The target is the UPF0125 protein DCG72_07230 from Gammaproteobacteria.

Target sequence: MADLSAEVCFASPQSQALMPITVTQGTSIRTAVMASLLPSMFPDYDFSCLPCGVFGQVVDDARQVQAGDRIEVYRPLINDPKARRRNRAGR

Starting nanobody, numbered sequentially along its chain: EVQLVESGGGLVQPGGSLRLSCAASGFTFSIYPMSWVRQAPGKGLEWIGRIDLGDRTRYNPSLKSLVTISRDNSKNTLYLQMNSLRAEDTATYYCARTTLVIKPDGGNPSDKMDYWGQGTTVTVSS

Co-folded model of the target and the binder:
């Protein structure tokens, strides 16, 4: 079974990461994100639920990684977990 | 193109210390784990250790007390500090760019060393 070359990336307001990974064929987008170094580098974020995309388009978690993918994990657009506690107003 | 060039090898007396360098170019150094591996004459490859993003290190348990791996991302350089050198530490020392191999079951990733330098030779002799 061939190994596939890909990348994962994530940016917070304070820092960003882009890192290469090697993925065995059949590995899903979510599995690749969770097994990468991203969760340990950004412990304030829950990578099990953040939306992911490839080439700027949001993709399903079960999509299999393909060679050359850059898997983009998107931070929350509104009210990150810390800011949400301070700004909670009902929605 | 990816290039890794080791330097700092040479002749050193038993009990001595030596720091090896690995100059990296052709890729974004700071985003890759990096590894050191050595090969004694007539023997197979022996893994020394790896440094991850955020400067976390892992070492071969048999060598842990003798070696320290570090990196300077501003200089694109990986280092290996060796102390209390012995004749059995005579080898060619290689640096290697490393990636994680992620599997469908989500188990612990394994290392893949996809680019290697040409090596630098350390000889420990009186």
């Amino acid at each position: 079974m061939a190994d596939l070359s890909a990348e994962v990336c994530f940016a917070s307001p304070q820092s960003q990461a882009l890192m290469p990974i090697t993925v065995t064929q059949g590995t899903s987008i979510r599995t690749a994100v969770m097994a990468s170094l991203l969760p340990s580098m950004f412990p304030d974020y829950d990578f099990s639920c953040l939306p992911c995309g490839v080439f700027g388009q949001v993709v399903d978690d079960a999509r299999q990684v393909q060679a050359g993918d850059r898997i983009e994990v998107y931070r929350p657009l509104i009210n990150d977990p810390k800011a949400r506690r301070r700004n909670r107003a009902g929605r | 193109e990816v290039q890794l060039v080791e330097s700092g090898g040479g002749l050193v007396q038993p009990g001595g210390s030596l720091r090896l360098s690995c100059a990296a170019s052709g890729f974004t150094f700071s985003i890759y784990p990096m590894s050191w591996v050595r090969q004694a004459p007539g023997k197979g490859l022996e893994w020394i250790g790896r440094i991850d993003l955020g400067d976390r290190t892992r070492y071969n348990p048999s060598l842990k007390s003798l070696v320290t791996i570090s990196r300077d991302n501003s200089k694109n350089t990986l280092y290996l500090q060796m102390n209390s050198l012995r004749a059995e530490d005579t080898a060619t020392y290689y640096c290697a760019r490393t990636t994680l191999v992620i599997k469908p079951d989500g188990g612990n990733p394994s290392d893949k060393m996809d680019y290697w330098g040409q090596g630098t030779t350390v000889t420990v002799s009186s």

Every structure and effect on binding described here is a computer prediction, not a measurement.

Problem 1. The binder's Tyr32 rests on target Pro20. Its Ile102, in CDR3, nestles among target Ile21, Ala32, Ala35 and Ser36 and forms backbone hydrogen bonds with Thr22 and Thr24. Is the variant with Tyr32Trp and Ile102Ser predicted to bind at least as well as the parent sequence?

Solution. No, it falls far short and is discarded. The model cannot place it reliably. Serine probably leaves isoleucine's largely nonpolar niche unfilled, though the bulkier tryptophan may contribute.

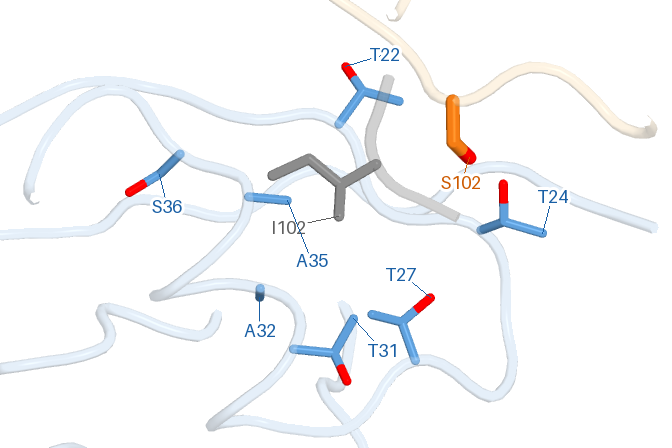
Ile102Ser laid onto the parent's pose, with the old side chain gray, the new one orange, and target residues including Thr22, Ala32 and Ala35 blue. Throughout, dashed lines are the polar contacts of just the one model drawn; a bond that most other predictions lack is treated as absent in the text.

Problem 2. The binder's Thr99, in CDR3, hydrogen-bonds to target Thr22. Is it true that Thr99His would leave binding unaffected?

Solution. Yes, predicted binding is essentially unaffected. Histidine also bonds to Thr22, which likely explains the tolerance. Only improvements are carried forward, so threonine stays.

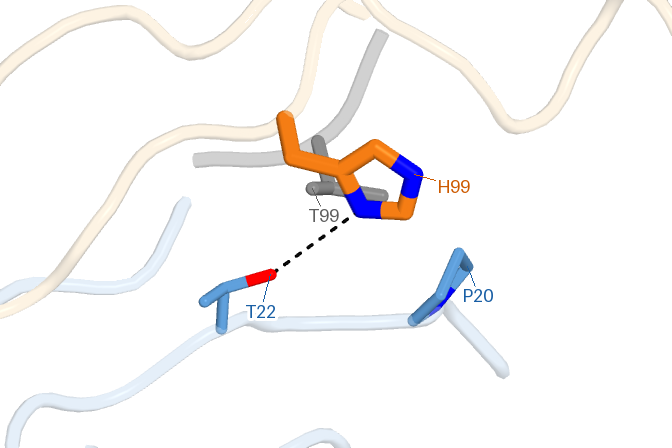
Thr99His beside target Pro20 and Thr22.

Problem 3. The binder's Tyr32, in CDR1, contacts target Pro20, while its CDR3 Pro104 lies against target Thr24, Gly26 and Thr27. Is the variant with Tyr32Ala and Pro104Leu expected to keep, gain or lose binding?

Solution. It is expected to lose a great deal, and no dependable pose emerges. Alanine removes an aromatic surface and leucine frees a backbone that proline restrained. Either could be responsible.

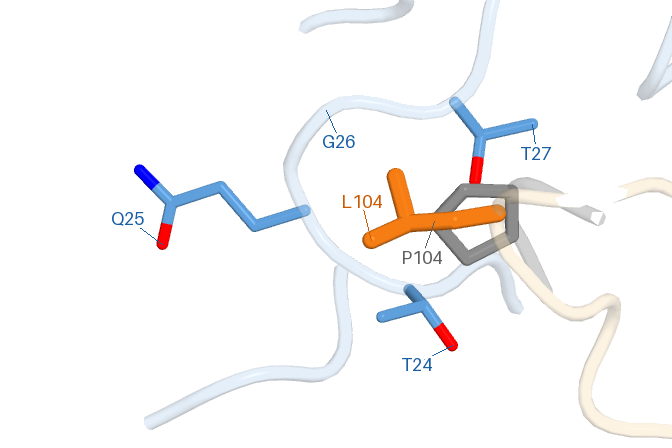
Pro104Leu with target Thr24, Gln25, Gly26 and Thr27.

Problem 4. The binder's Lys103, in CDR3, only grazes target Thr24, Thr27 and Thr31. Does Lys103Thr undermine what the parent sequence already does well?

Solution. No, it improves predicted binding, and this variant becomes the parent sequence. Threonine makes the same faint contacts, so they do not explain the gain. Its short, branched side chain may favor an extended backbone beside the binder's Ile102.

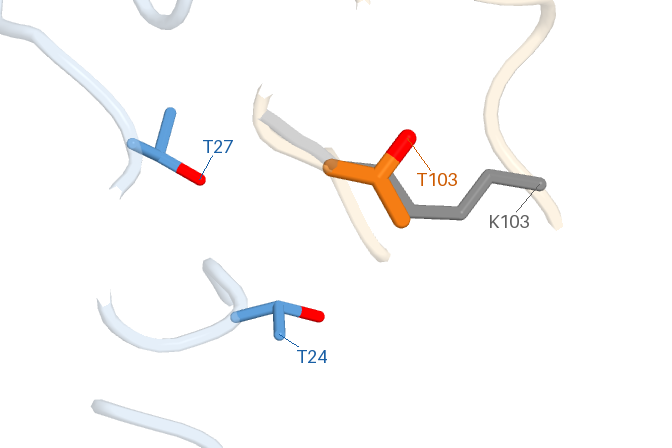
Lys103Thr near target Thr24 and Thr27.

Problem 5. The binder's Asp52, in CDR2, touches target Leu37, and its Pro109, in CDR3, touches target Ala35. With Asp52Tyr and Pro109Phe, is predicted binding stronger or weaker?

Solution. Weaker, by the model's estimate. Tyrosine still meets Leu37, but phenylalanine finds no lasting contact. Losing proline's packing or its hold on the loop's shape is a plausible cause, although the two substitutions are not separated.

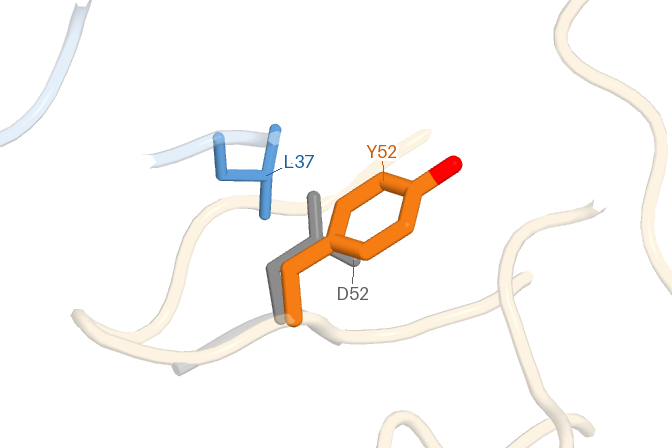
Asp52Tyr beside target Leu37.

Problem 6. The binder's Arg56, in CDR2, hydrogen-bonds to target Ser40, and its Pro104 sits against target Thr24, Gly26 and Thr27. Does the variant with Arg56Tyr and Pro104Leu gain or lose affinity?

Solution. It loses predicted affinity heavily, and its position on the target is uncertain. Both variants containing Pro104Leu have now fared badly, which casts suspicion on that substitution without isolating it.

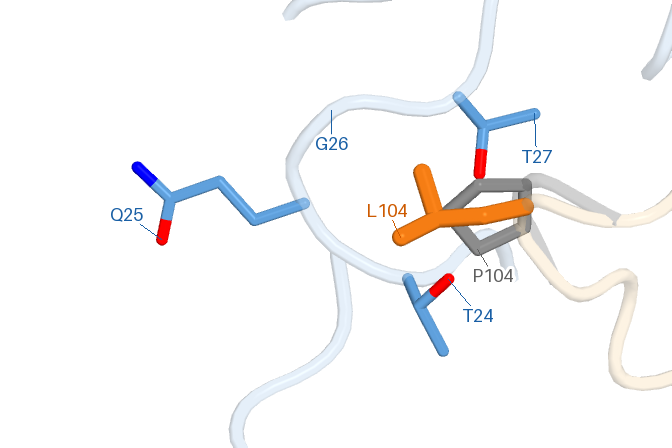
Pro104Leu and the target stretch from Thr24 to Thr27.

Problem 7. The binder's Thr103 lightly brushes target Thr24, Thr27 and Thr31. A replacement should at least equal the parent sequence. Does Thr103Val clear that bar?

Solution. No, its predicted binding falls short, so threonine stays. The light contacts are unchanged. Valine has nearly threonine's shape, with a methyl replacing the hydroxyl, so branching alone seems insufficient. The position may prefer a side chain that is both short and polar.

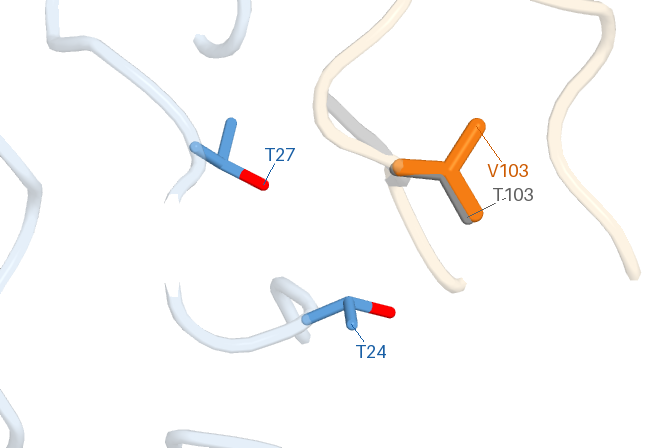
Thr103Val near target Thr24 and Thr27.

Problem 8. The binder's Ser30, in CDR1, has no consistent partner on the target, while its Leu53, in CDR2, leans on target Met19. Would Ser30Arg and Leu53Pro together leave binding unaffected?

Solution. No, predicted binding rises, and both join the parent sequence. Arginine makes no steady contact and proline still meets Met19, so the contacts offer no explanation. Proline may stiffen CDR2 in a useful shape, but the credit belongs to the pair.

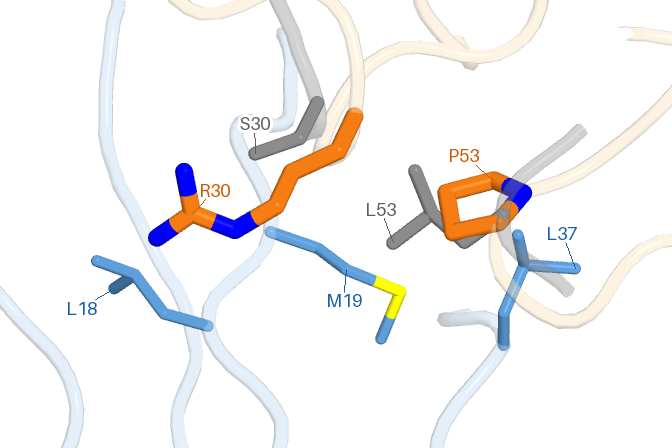
Leu53Pro and Ser30Arg with target Leu18, Met19 and Leu37.

Problem 9. The binder's Gly54, in CDR2, makes no lasting contact with the target. Should the Gly54Ala variant be expected to keep, gain or lose binding?

Solution. It is expected to lose binding, even though alanine grazes target Met41 and the binder's Arg56 gains packing against target Ser40. Glycine allows backbone angles that other residues resist, and this loop may need them.

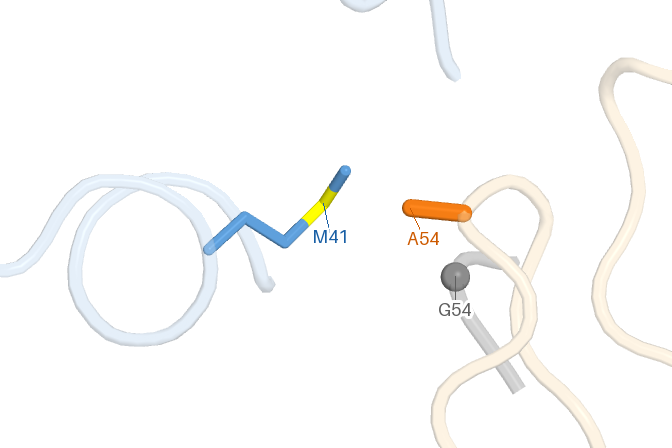
Gly54Ala near target Met41.

Problem 10. The binder's Arg56 forms a hydrogen bond with target Ser40. Does reversing its charge with Arg56Glu undermine the parent sequence?

Solution. No, the variant keeps pace in the prediction, though it is not adopted. Glutamate has no stable target contact, suggesting that the bond to Ser40 contributes little, as is common when water can take a partner's place.

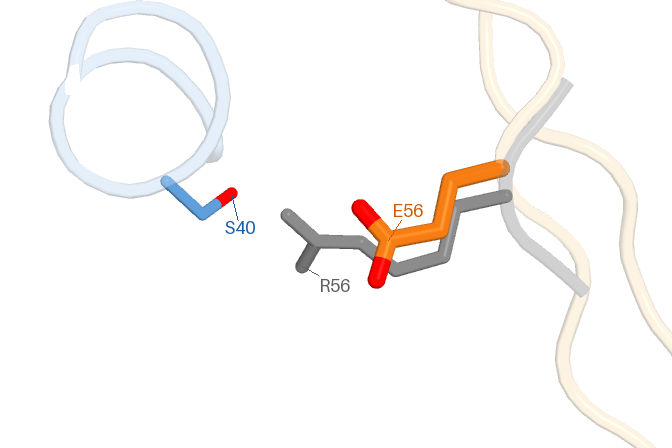
Arg56Glu with target Ser40.

Problem 11. The binder's Leu100, in CDR3, pairs its backbone with that of target Thr22 and presses its side chain against target Leu37. Which word fits the binding of the Leu100His variant, stronger or weaker?

Solution. Weaker, by a wide predicted margin. Histidine keeps both contacts, but the binder's Pro53 parts from target Met19. A flat, polar ring probably suits Leu37 less well than leucine does and may shift the neighboring loop.

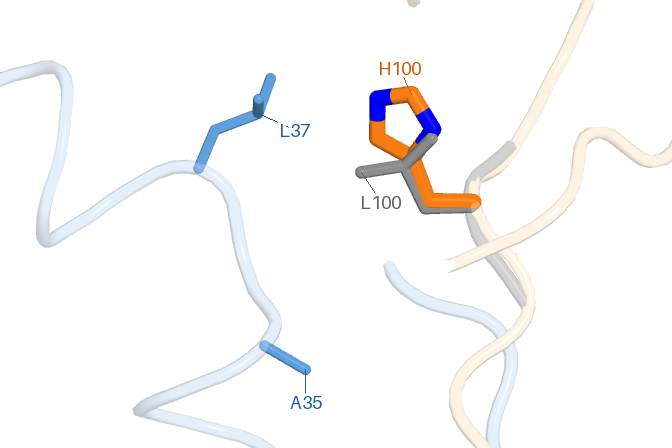
Leu100His with target Ala35 and Leu37.

Problem 12. The binder's Gly106, in CDR3, just reaches target Thr31. Does the Gly106Tyr variant gain or lose affinity?

Solution. Its computed affinity drops sharply. Tyrosine finds no steady partner, and the binder's Pro104 loses target Thr24 while its Ile102 picks up target Val23. Replacing flexible glycine with a large ring likely distorts the loop.

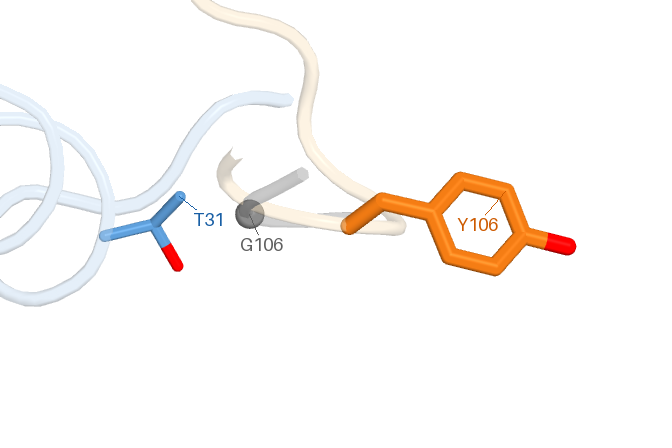
Gly106Tyr with target Thr31.

Problem 13. The binder's Asp52 contacts target Leu37, and its Val101, in CDR3, rests on target Thr22. Is the variant with Asp52Trp and Val101Gln at least as good as the parent sequence?

Solution. No, it is predicted to fall short. Tryptophan retains Leu37, and glutamine trades the Thr22 packing for a hydrogen bond to target Asp3. The binder's Thr99 gains target Pro20 and Ile21, and its Leu100 gains target Ser36, but CDR2 loses its Met19 packing and Ser40 bond. The new contacts apparently do not repay the losses, and either substitution could be the cause.

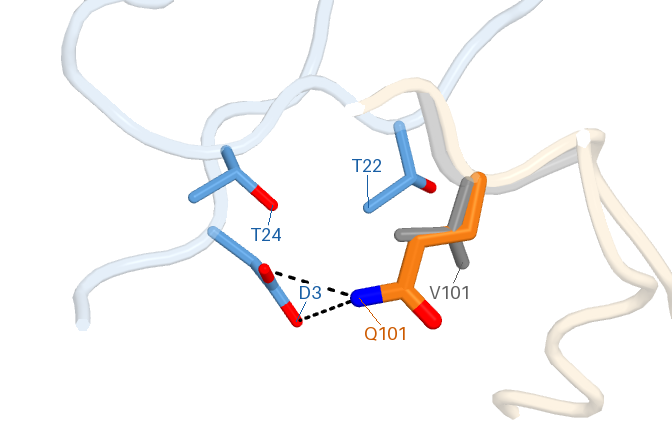
Val101Gln with target Asp3, Thr22 and Thr24.

Problem 14. The binder's Leu100 holds target Thr22 through its backbone and target Leu37 through its side chain. Is it true that Leu100Thr would make no difference to binding?

Solution. No, modelled binding drops steeply. The backbone bond survives, but the Leu37 packing disappears. The binder's Pro53 and Ile102 also lose target Met19 and Ser36, respectively. Together with the histidine result, this suggests that position 100 needs both leucine's reach and its nonpolar character.

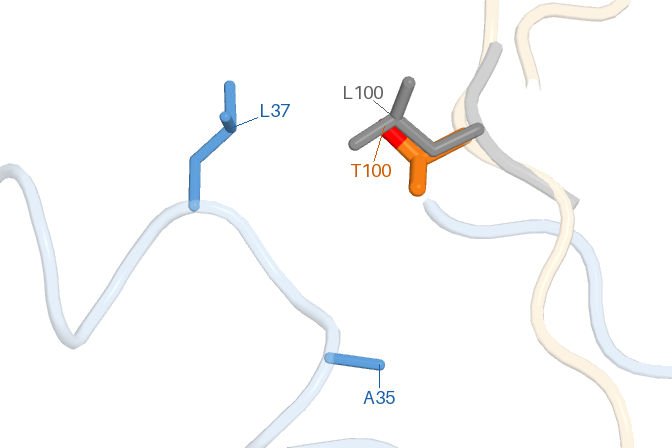
Leu100Thr with target Ala35 and Leu37.

Problem 15. The binder's Ile102 sits among target Ile21, Thr31, Ala32, Ala35 and Ser36, with backbone bonds to Thr22 and Thr24. Is the Ile102Phe variant likely to keep, gain or lose binding?

Solution. A large loss is predicted, with no trustworthy pose. Phenylalanine is also hydrophobic, so shape probably matters here: its ring may be too large for the niche. The earlier serine variant fits a need for a snug nonpolar side chain, though it carries a second substitution.

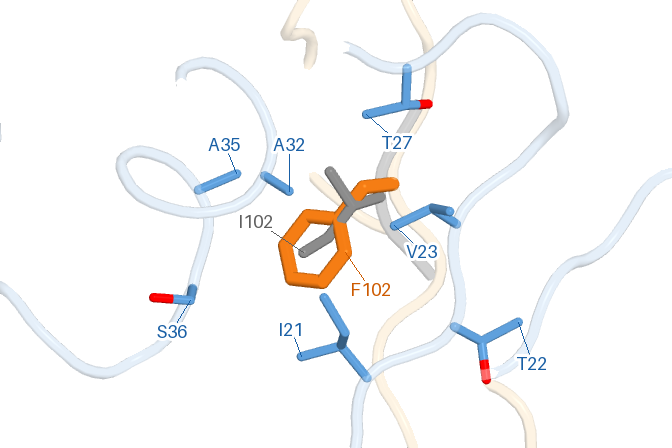
Ile102Phe with target residues including Ile21, Ala32, Ala35 and Ser36.

Problem 16. The binder's Lys112, late in CDR3, forms a salt bridge with target Asp3. Does Lys112His undermine what the parent sequence achieves?

Solution. Yes, predicted binding weakens. Histidine makes no lasting target contact, although the binder's Thr99 gains packing against target Pro20. Being shorter and mostly uncharged at neutral pH, histidine presumably cannot replace the salt bridge.

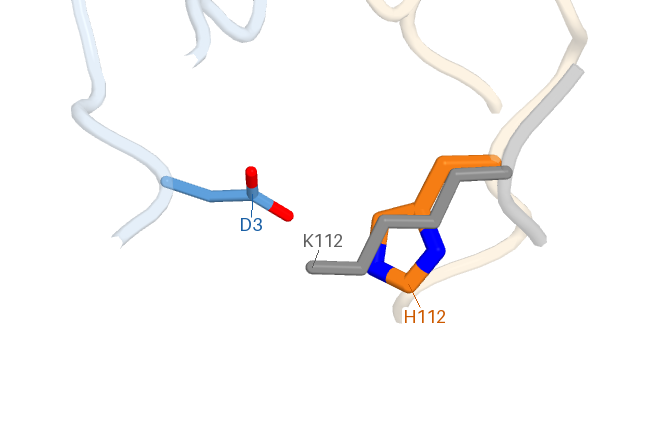
Lys112His with target Asp3.

Problem 17. The binder's Pro33, in CDR1, only skims target Leu37, and its Asn108, in CDR3, has no regular target contact. Do Pro33Leu and Asn108Leu together make binding stronger or weaker?

Solution. Stronger in the prediction, and both are kept. The binder's Leu33 now packs against Leu37, while its Leu108 still lacks a steady partner. Its Thr99 adds packing with target Pro20 and Ile21, and its Lys112 with target Thr22. Better burial of Leu37 is the likeliest reason, though neither substitution is tested alone.

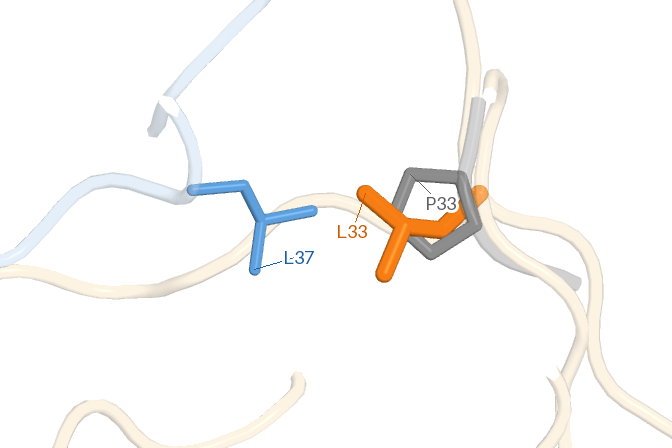
Pro33Leu beside target Leu37.

Problem 18. The binder's Ile31, in CDR1, lies on target Leu18 and Pro20. Its Thr99 touches target Pro20 and Ile21 and hydrogen-bonds to Thr22. Does the variant with Ile31Phe and Thr99Tyr gain or lose affinity?

Solution. It loses much of its predicted affinity and is discarded. Phenylalanine meets target Ala17 and Leu18, while tyrosine lies against Ile21 and Thr22 without the hydrogen bond. Both leave Pro20. The binder's Ile102, Pro104 and Lys112 also lose target Thr31, Thr24 and Thr22, respectively. One or both rings may be pushing CDR3 out of place.

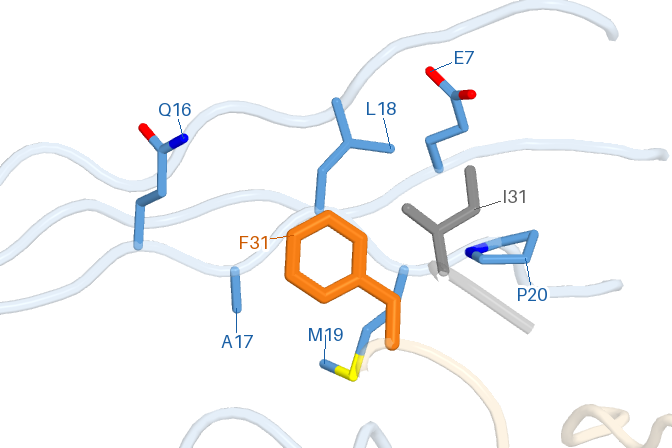
Ile31Phe with target residues including Ala17, Leu18 and Pro20.

The best design overall is the variant from Problem 17, which carries Ser30Arg, Pro33Leu, Leu53Pro, Lys103Thr and Asn108Leu. It is predicted to bind far better than the starting nanobody, and its interface is modelled with confidence.

Final sequence: EVQLVESGGGLVQPGGSLRLSCAASGFTFRIYLMSWVRQAPGKGLEWIGRIDPGDRTRYNPSLKSLVTISRDNSKNTLYLQMNSLRAEDTATYYCARTTLVITPDGGLPSDKMDYWGQGTTVTVSS

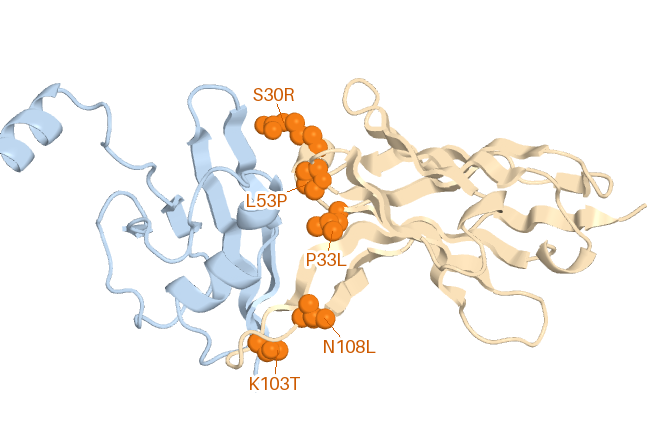
The whole final complex, with the target pale blue, the binder pale orange, and side chains that differ from the start as orange spheres.

Against this target, the predictions favor a CDR3 whose backbone pairs with the target strand at Thr22 and Thr24, anchored by medium-sized aliphatic side chains. The binder's Leu100 covers target Leu37, and its Ile102 fits between that strand and the helical residues Ala32 and Ala35. Around these anchors, the binder appears to do best with a hydrogen-bonding threonine or histidine at 99, threonine at 103, glycine at 106, and lysine at 112 to reach target Asp3. Its Val101, Pro104 and Pro109 also seem worth keeping, though that evidence comes from paired substitutions.

The other loops supply supporting packing. The favored design places Ile31 and Tyr32 on target Pro20, Leu33 on target Leu37, and Pro53 on target Met19, with glycine retained at binder position 54. The binder's hydrogen bond to target Ser40 appears dispensable.

The predictions argue against polar side chains at binder position 100, a marked change of size at 102, replacing the glycines at 54 and 106, and giving up the salt bridge. Large aromatic substitutions also deserve caution, since every variant that introduces phenylalanine, tyrosine or tryptophan is predicted to bind less well than its parent sequence.